Student: How does a nanobody grip a mostly helical patch where acidic and basic side chains lie among small hydrophobic ones?

Tutor: It has to cover the greasy surfaces while leaving charged and polar groups with partners, or with access to water. Here the patch belongs to a glycosyltransferase from Hyphomicrobiales. The structures and outcomes we discuss are all computed predictions about the interface, not measurements.

Student: The target sequence is: MPAGKDLKIAMVSRMVWSKGADIAVEAVSIARGRGYDVSLSLYGTPDPSNPRSLSEDTLKNWSKLPGIEWHGSTRDVRQIWAAHDLACLPTRGGEGLPRSILEAGACGRAILTTDVPGCRDLVRDGQEGWLVPPDDAAALADRICALALDRQLVAQAGINARQRITSGFTEAHVMAQMSGIYRSFAMKPA

The starting nanobody is: QVQLVESGGGLVQPGGSLRLSCVASGFTFSNYSDNWFRQAPGKEREFVAGVNNLFKRTYYADSVKGRFTVSRDDAKNTVYLQMNSLKPEDTGVYYCKRYIYSGNLSLWGQGTQVTVSS

Backbone model:
């Protein structure tokens, strides 16, 4: 079943500069200015210990823009992904396996992220989602506009993301593999 | 009562140049974006180029990158589209659109015809 006309995008992360909430806000605002029916929900809070943390005032001001809403933190990420079509993490880098997009993919949501290490290891462009250059709100907006026109493509990428992540990237699968290795070594007879 | 009026269209040979203007009247200074669209006969309206005063950036469709430049003169409340190296596929009616963020309001001009032909 196709989603509604509104392409609902969520970003779940700490609200610090490196995660790129500013890029997501700019990109969605560009797409809306071009006439596309898209929205952005931001989940997460500033990190006072991070010198490049975004301020609450910045996040509140962004929420005054049409189609942009900051929700603060939540404990139930599954409700976030149930309510949104697409996960967005336009990170500037420094990601290992980003937990928020692993969780989104496990919930069957397509992933729109940047072509940086970690993200490119998780998402193959055009399959589980899409990769755009970091620090490029125009490229991100172009991709959002294209996806707003093809909801079946977004839905299929979400299916692909769930399959890839639940079969190979879940924390339980990684921990089970490591535990098996350690138990094999520890149980060797003397 | 905000109105947008485009001008500067016309007939031009391939490889030529035109400069389109979009003059806004009755506008208050708030955050907005201005976008140029075009529509060829029998086709849907498509994005060409835009400028955003909130983020202070310009944006271009792939088909016009390197050939078109969008700019703004705030004193004249005017946005421009400089079109160089024009091709027959650039033919169409060009529309100016202003999106005003604070009111979620879109305003359209009436359009100006651009024809690129020998």
């Amino acid at each position: 079943m196709p989603a509604g006309k509104d392409l609902k995008i969520a970003m779940v992360s700490r609200m610090v500069w490196s995660k790129g909430a500013d890029i997501a806000v700019e990109a969605v605002s560009i797409a809306r200015g071009r006439g596309y029916d898209v929205s952005l929900s931001l989940y997460g809070t500033p990190d006072p210990s991070n010198p490049r943390s975004l301020s609450e005032d910045t996040l509140k001001n962004w929420s005054k823009l049409p189609g942009i809403e900051w929700h603060g933190s939540t404990r139930d990420v599954r409700q976030i992904w149930a309510a949104h079509d697409l996960a967005c993490l336009p990170t500037r880098g420094g990601e290992g396996l980003p937990r928020s997009i692993l969780e989104a993919g496990a919930c069957g949501r397509a992933i729109l992220t940047t072509d940086v290490p970690g993200c490119r290891d998780l998402v193959r462009d055009g399959q589980e989602g899409w990769l755009v250059p970091p620090d490029d709100a125009a490229a991100l907006a172009d991709r959002i506009c294209a996806l707003a026109l093809d909801r079946q493509l977004v839905a299929q990428a979400g299916i692909n993301a769930r399959q890839r992540i639940t079969s190979g990237f879940t924390e339980a699968h990684v921990m089970a593999q490591m535990s098996g290795i350690y138990r094999s070594f520890a149980m060797k007879p003397a | 009562q905000v109105q947008l009026v485009e001008s500067g269209g016309g007939l031009v040979q391939p490889g030529g140049s035109l400069r389109l203007s979009c003059v806004a009247s009755g506008f208050t200074f708030s955050n907005y974006s201005d976008n140029w669209f075009r529509q060829a006969p029998g086709k849907e309206r498509e994005f060409v180029a835009g400028v955003n005063n909130l983020f202070k950036r310009t944006y271009y469709a792939d088909s016009v990158k390197g050939r078109f430049t969008v700019s703004r003169d705030d004193a004249k409340n005017t946005v421009y589209l400089q079109m160089n190296s024009l091709k027959p596929e650039d033919t169409g009616v060009y529309y100016c659109k202003r999106y005003i963020y604070s009111g979620n309001l879109s305003l359209w001009g009436q359009g100006t015809q651009v024809t690129v032909s020998s």

Numbering runs sequentially along each chain, without an antibody scheme. In the binder's CDR2, Leu54 rests against target Leu65. What does Leu54→Phe do?

Tutor: Predicted binding is much weaker, and no reliable pose emerges. The larger ring may not fit the loop as it stands.

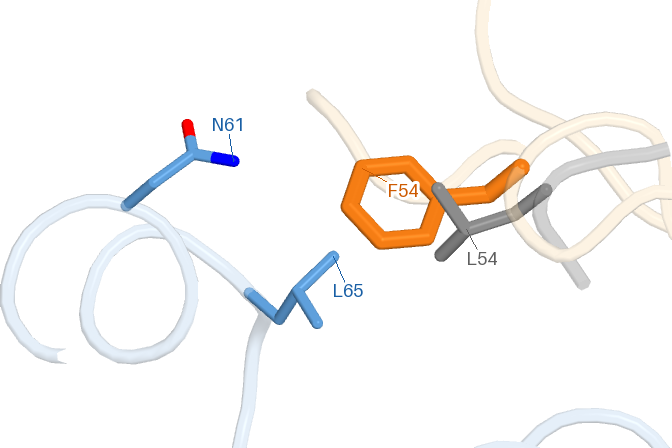
Leu54→Phe near target Asn61 and Leu65, with the old side chain gray, the new one orange and target residues blue. Each close-up shows one of several predicted models, with close polar atoms joined by dashes; the discussion ignores those that don't recur across predictions.

Student: Binder Asn104, in CDR3, hydrogen-bonds to target Arg32 and touches Pro66. What about Asn104→Asp?

Tutor: Predicted affinity is much higher, and this variant becomes the current lead. Aspartate keeps the Pro66 contact and forms a salt bridge with Arg32. Adding a complementary charge at the same size probably outweighs losing binder Asn35's hydrogen bond to target Gly33 and binder Phe55's contact with target Val25.

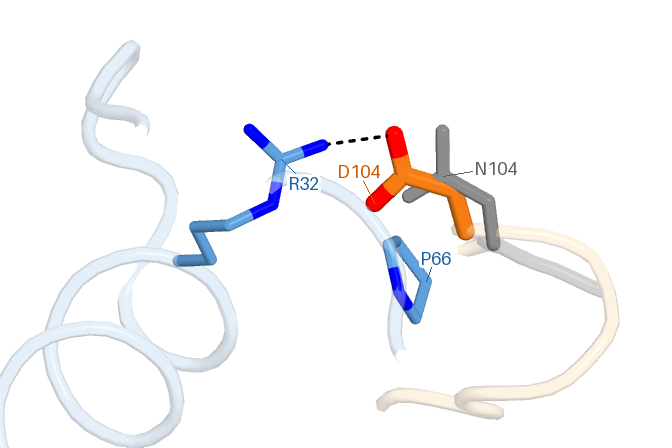
Asn104→Asp beside target Arg32 and Pro66.

Student: Binder Arg57, in CDR2, lies against target Glu26 in a salt bridge. How does Arg57→Asn fare?

Tutor: The modelled interface deteriorates sharply, leaving no trustworthy pose. A short, neutral amide cannot replace that charge pairing, which this design seems to need.

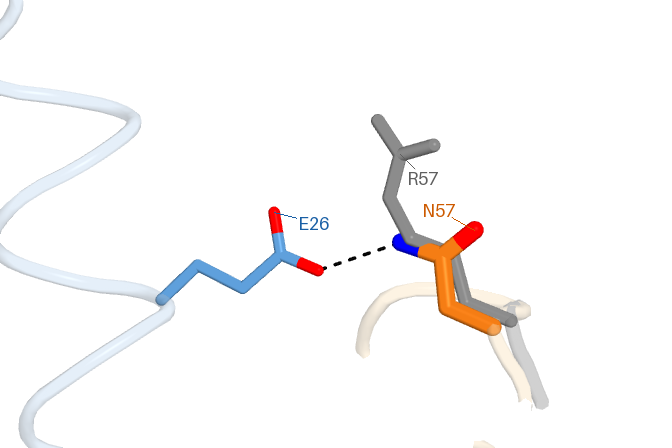
Arg57→Asn beside target Glu26.

Student: Suppose Arg57→Asn comes with Asn52→Ile, at a CDR2 position with no steady target contact?

Tutor: The pair is predicted to be very damaging, and the pose is again uncertain. Isoleucine apparently cannot make up for the salt bridge in this setting.

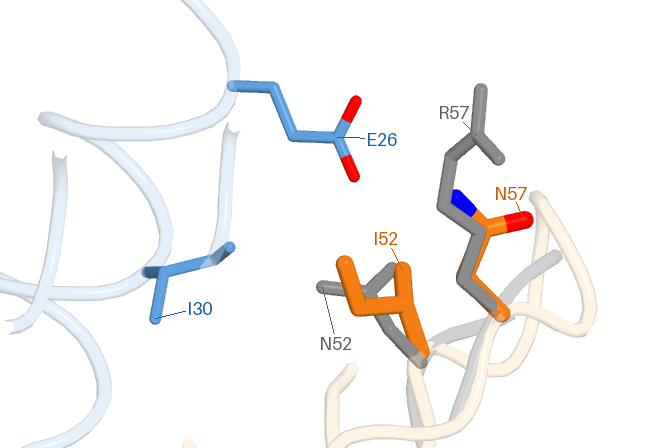
Arg57→Asn and Asn52→Ile, laid onto the earlier design's pose, with target Glu26 and Ile30.

Student: Neither binder Phe29 in CDR1 nor Gly103 in CDR3 steadily touches the target. What happens with Phe29→Ser and Gly103→Arg?

Tutor: Predicted binding is stronger, so both join the current lead. Neither new residue makes a steady contact either, so the contacts don't explain the gain.

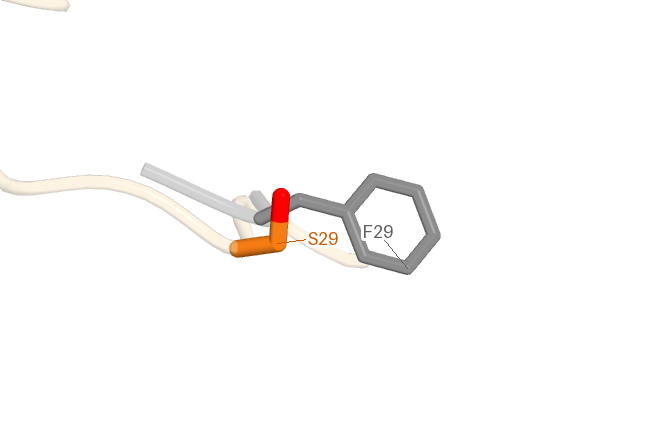
Phe29→Ser, with no target residue close enough to be drawn.

Student: What about Asn52→Ile, Leu54→Phe, Arg57→Asn and Thr58→Pro together? Binder Leu54 touches target Leu65, Arg57 pairs with target Glu26, and the other two lack steady contacts.

Tutor: The combination is predicted to stabilize the complex, and all four carry forward. Ile52 packs against target Ser29 and Ile30, Phe54 meets Leu65, Asn57 only grazes Glu26, and Pro58 has no steady contact. The binder's Asn35 bond and Phe55's contact with target Val25 return. Meanwhile binder Phe55 leaves target Ser29, Tyr59 loses its hydrogen bond to target Glu26, and Asp104 leaves target Pro66.

Three of these replacements were predicted to be damaging in earlier settings. Proline may shape CDR2 so that hydrophobic packing can substitute for the salt bridge, but the background has changed too, and no single replacement can take the credit.

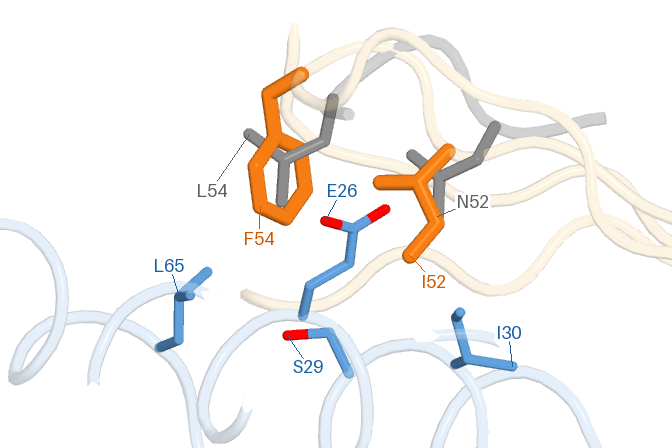
Asn52→Ile and Leu54→Phe with target Glu26, Ser29, Ile30 and Leu65.

Student: In CDR3, binder Tyr101 hydrogen-bonds to the backbone of target Ser29 and packs against it and Leu65, while Asp104 pairs with target Arg32. What of Tyr101→Pro with Asp104→Glu?

Tutor: Predicted affinity is far lower, with no dependable pose. Proline removes the aromatic ring and hydroxyl, and glutamate holds its charge farther out. Either could be responsible.

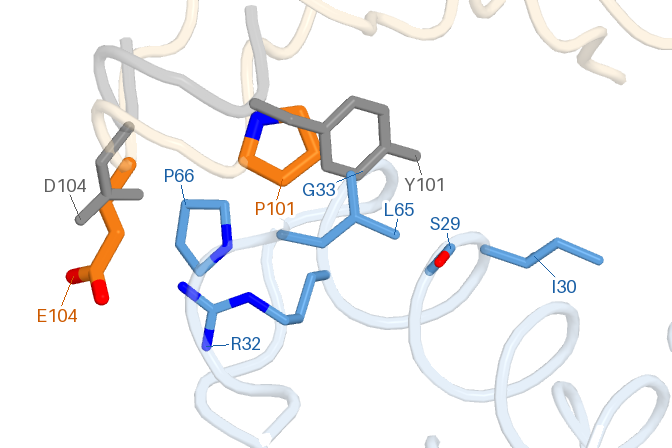
Tyr101→Pro and Asp104→Glu, laid onto the earlier design's pose, with target Ser29, Arg32, Leu65 and Pro66.

Student: Binder Tyr59, in CDR2, covers target Ile30 and Ala138. How does Tyr59→Asp do alongside Tyr101→Phe, at the tyrosine bonded to target Ser29?

Tutor: They are predicted to destabilize the complex severely, and the binder cannot be placed with confidence. Aspartate would bring charge to a hydrophobic spot, while phenylalanine cannot make the hydroxyl's bond.

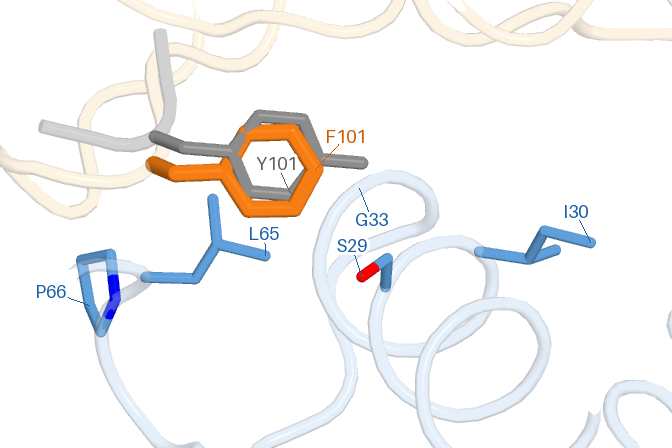
Tyr101→Phe, laid onto the earlier design's pose, with target Ser29, Leu65 and Pro66.

Student: And Ser29→Phe, Phe54→Val, Asn57→Arg and Pro58→Thr in the binder? Phe54 touches target Leu65 and Asn57 brushes target Glu26, while the others have no steady partner.

Tutor: The modelled interface deteriorates greatly, with no convincing pose. Restoring arginine is not enough in this company. Valine may reach Leu65 poorly, or the reversions may alter the loops.

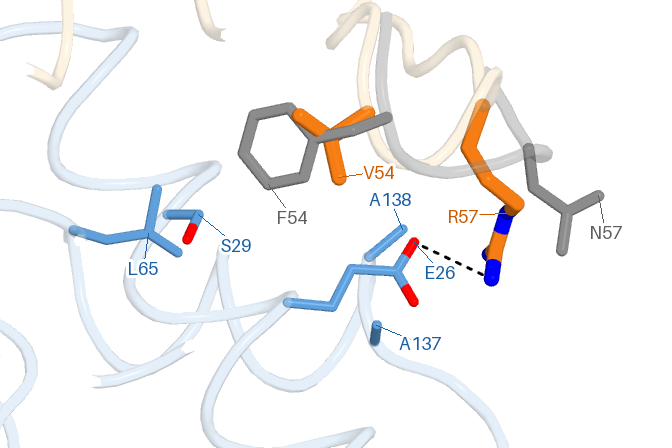
Asn57→Arg and Phe54→Val with target Glu26, Ser29, Leu65 and Ala138.

Student: Binder Phe54 and Tyr101 both touch target Leu65, and the tyrosine also bonds to target Ser29. What about Phe54→Trp with Tyr101→Phe?

Tutor: Predicted binding is weaker. Trp54 still meets Leu65. Phe101 sits against target Ser29 and Pro66 but loses Leu65 and the hydrogen bond, and binder Phe55 slips off target Val25. The missing hydroxyl or the bulkier indole could explain it. Since Phe101 allows a pose here, Asp59 becomes the likelier suspect in the earlier pair.

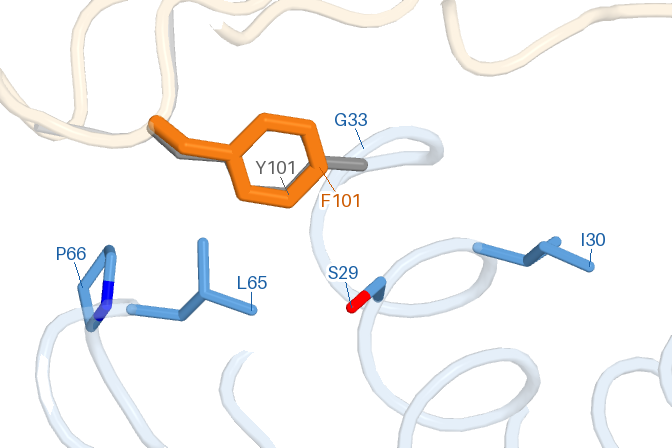
Tyr101→Phe with target Ser29, Leu65 and Pro66.

Student: In CDR1, binder Ser33 skims target Gly33 and Asn35 bonds to its backbone. What if Ser33→Tyr and Asn35→Thr accompany Phe54→Gly and Tyr101→Arg, at the two rings on target Leu65?

Tutor: That variant is predicted to be highly damaging, and its pose is unresolved. Removing both rings probably uncovers Leu65, and threonine may not reach Gly33, but the effects can't be separated.

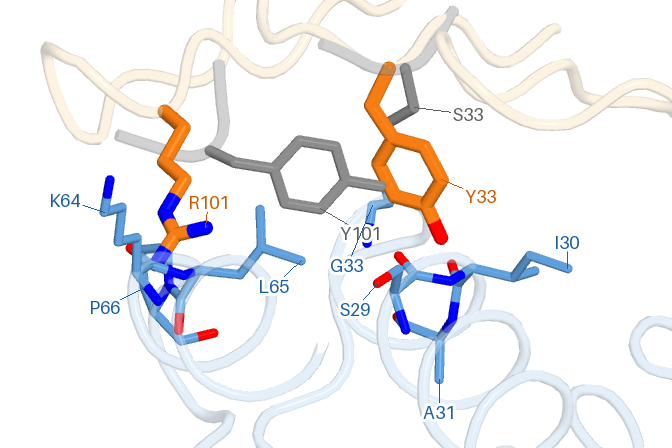
Tyr101→Arg and Ser33→Tyr, laid onto the earlier design's pose, with target Ser29, Gly33, Leu65 and Pro66.

Student: What about Ile52→Ser, Asn57→Arg, Pro58→Ala and Asp104→Asn? Binder Ile52 covers target Ser29 and Ile30, Asn57 grazes target Glu26, Pro58 has no steady partner, and Asp104 pairs with target Arg32.

Tutor: Predicted affinity is much lower, and the pose shifts. Arg57 regains its salt bridge, binder Tyr59 bonds to Glu26 again, and Phe55 returns to target Ser29. However, Ser52 and Ala58 make no steady contact, Asn104 only rests on target Pro66, and binder Asn35 and Tyr101 lose their bonds to the target backbone. The Glu26 contacts seem insufficient to repay those losses.

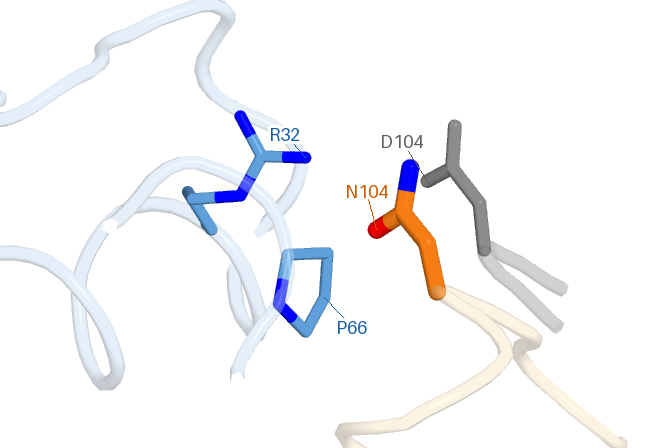
Asp104→Asn beside target Arg32 and Pro66.

Student: Binder Asn35 hydrogen-bonds to the backbone of target Gly33. What does Asn35→Gln do alone?

Tutor: It is predicted to destabilize the complex substantially. Glutamine keeps the bond and also touches target Arg34. Binder Asn31 gains target Leu65 and Tyr101 gains target Gly33, but binder Phe37, Tyr99 and Tyr101 lose target Arg34, Arg32 and Leu65, respectively. The extra methylene probably disturbs the neighboring rings.

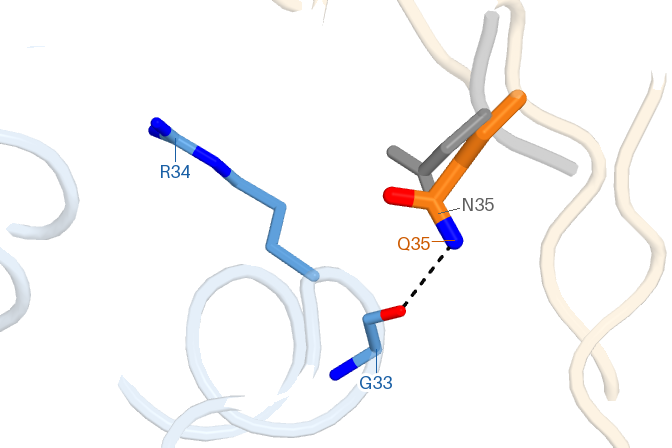
Asn35→Gln beside target Gly33 and Arg34.

Student: Binder Phe55, in CDR2, lies on target Val25 and Glu26. How about Phe55→Lys?

Tutor: The modelled interface deteriorates. Lysine packs against Glu26 and forms a salt bridge with it, but gives up Val25. An exposed charge pair may be worth less here than hydrophobic cover.

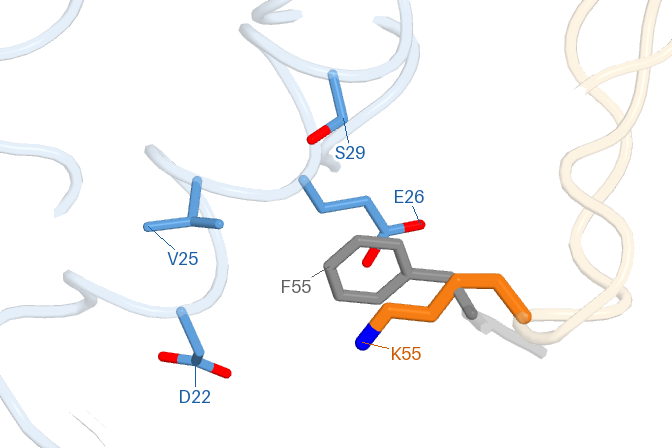
Phe55→Lys with target Asp22, Val25, Glu26 and Ser29.

Student: Binder Tyr59 covers target Ile30 and Ala138, and Tyr99 in CDR3 lies against target Arg32 and Gly33. What about Tyr59→Trp with Tyr99→Leu?

Tutor: Predicted binding is far weaker, with no credible pose. Tryptophan may crowd its site, or leucine may miss the flat contact a ring provides.

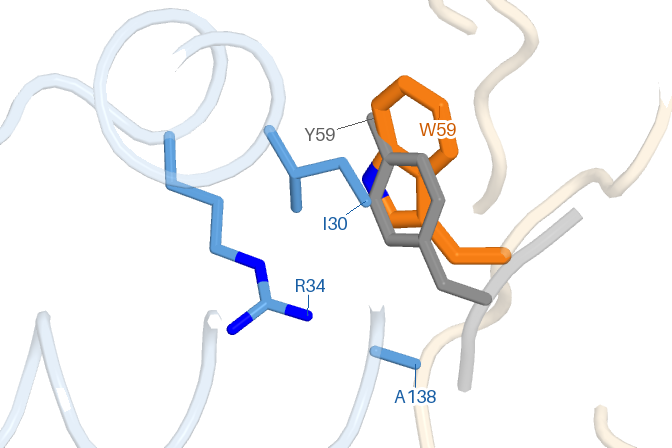
Tyr59→Trp with target Ile30, Arg34 and Ala138.

Student: Which design is best overall?

Tutor: The one combining Phe29→Ser, Asn52→Ile, Leu54→Phe, Arg57→Asn, Thr58→Pro, Gly103→Arg and Asn104→Asp. Its modelled interface is confident, and its predicted affinity is much higher than the starting design's.

Its sequence is: QVQLVESGGGLVQPGGSLRLSCVASGFTSSNYSDNWFRQAPGKEREFVAGVINFFKNPYYADSVKGRFTVSRDDAKNTVYLQMNSLKPEDTGVYYCKRYIYSRDLSLWGQGTQVTVSS

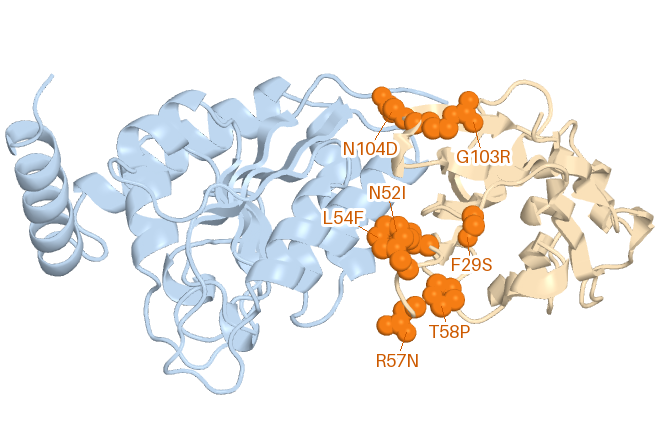
The final complex, with the target pale blue, the binder pale orange and side chains that differ from the start as orange spheres.

Student: So what does this target want from a binder?

Tutor: The predictions most clearly favor aspartate at binder position 104, facing target Arg32. They also favor hydrophobic cover: Ile52 over target Ser29 and Ile30, Phe54 over Leu65, and Phe55 over Val25, with Ile52 and Phe54 supported only as part of the CDR2 set that includes Asn57 and Pro58.

Binder tyrosines 59, 99 and 101 appear worth keeping, though each was only replaced in combination. Binder Asn35 and Lys97 hydrogen-bond to the backbone of target Gly33, and framework Phe37 and Phe47 pack against target Arg34. Binder Asp62 sits near target Asp142, a possible repulsion that remains untested.

The predictions argue against lengthening Asn35, trading Phe55 for a charge, or removing Arg57's salt bridge without reshaping the loop around it.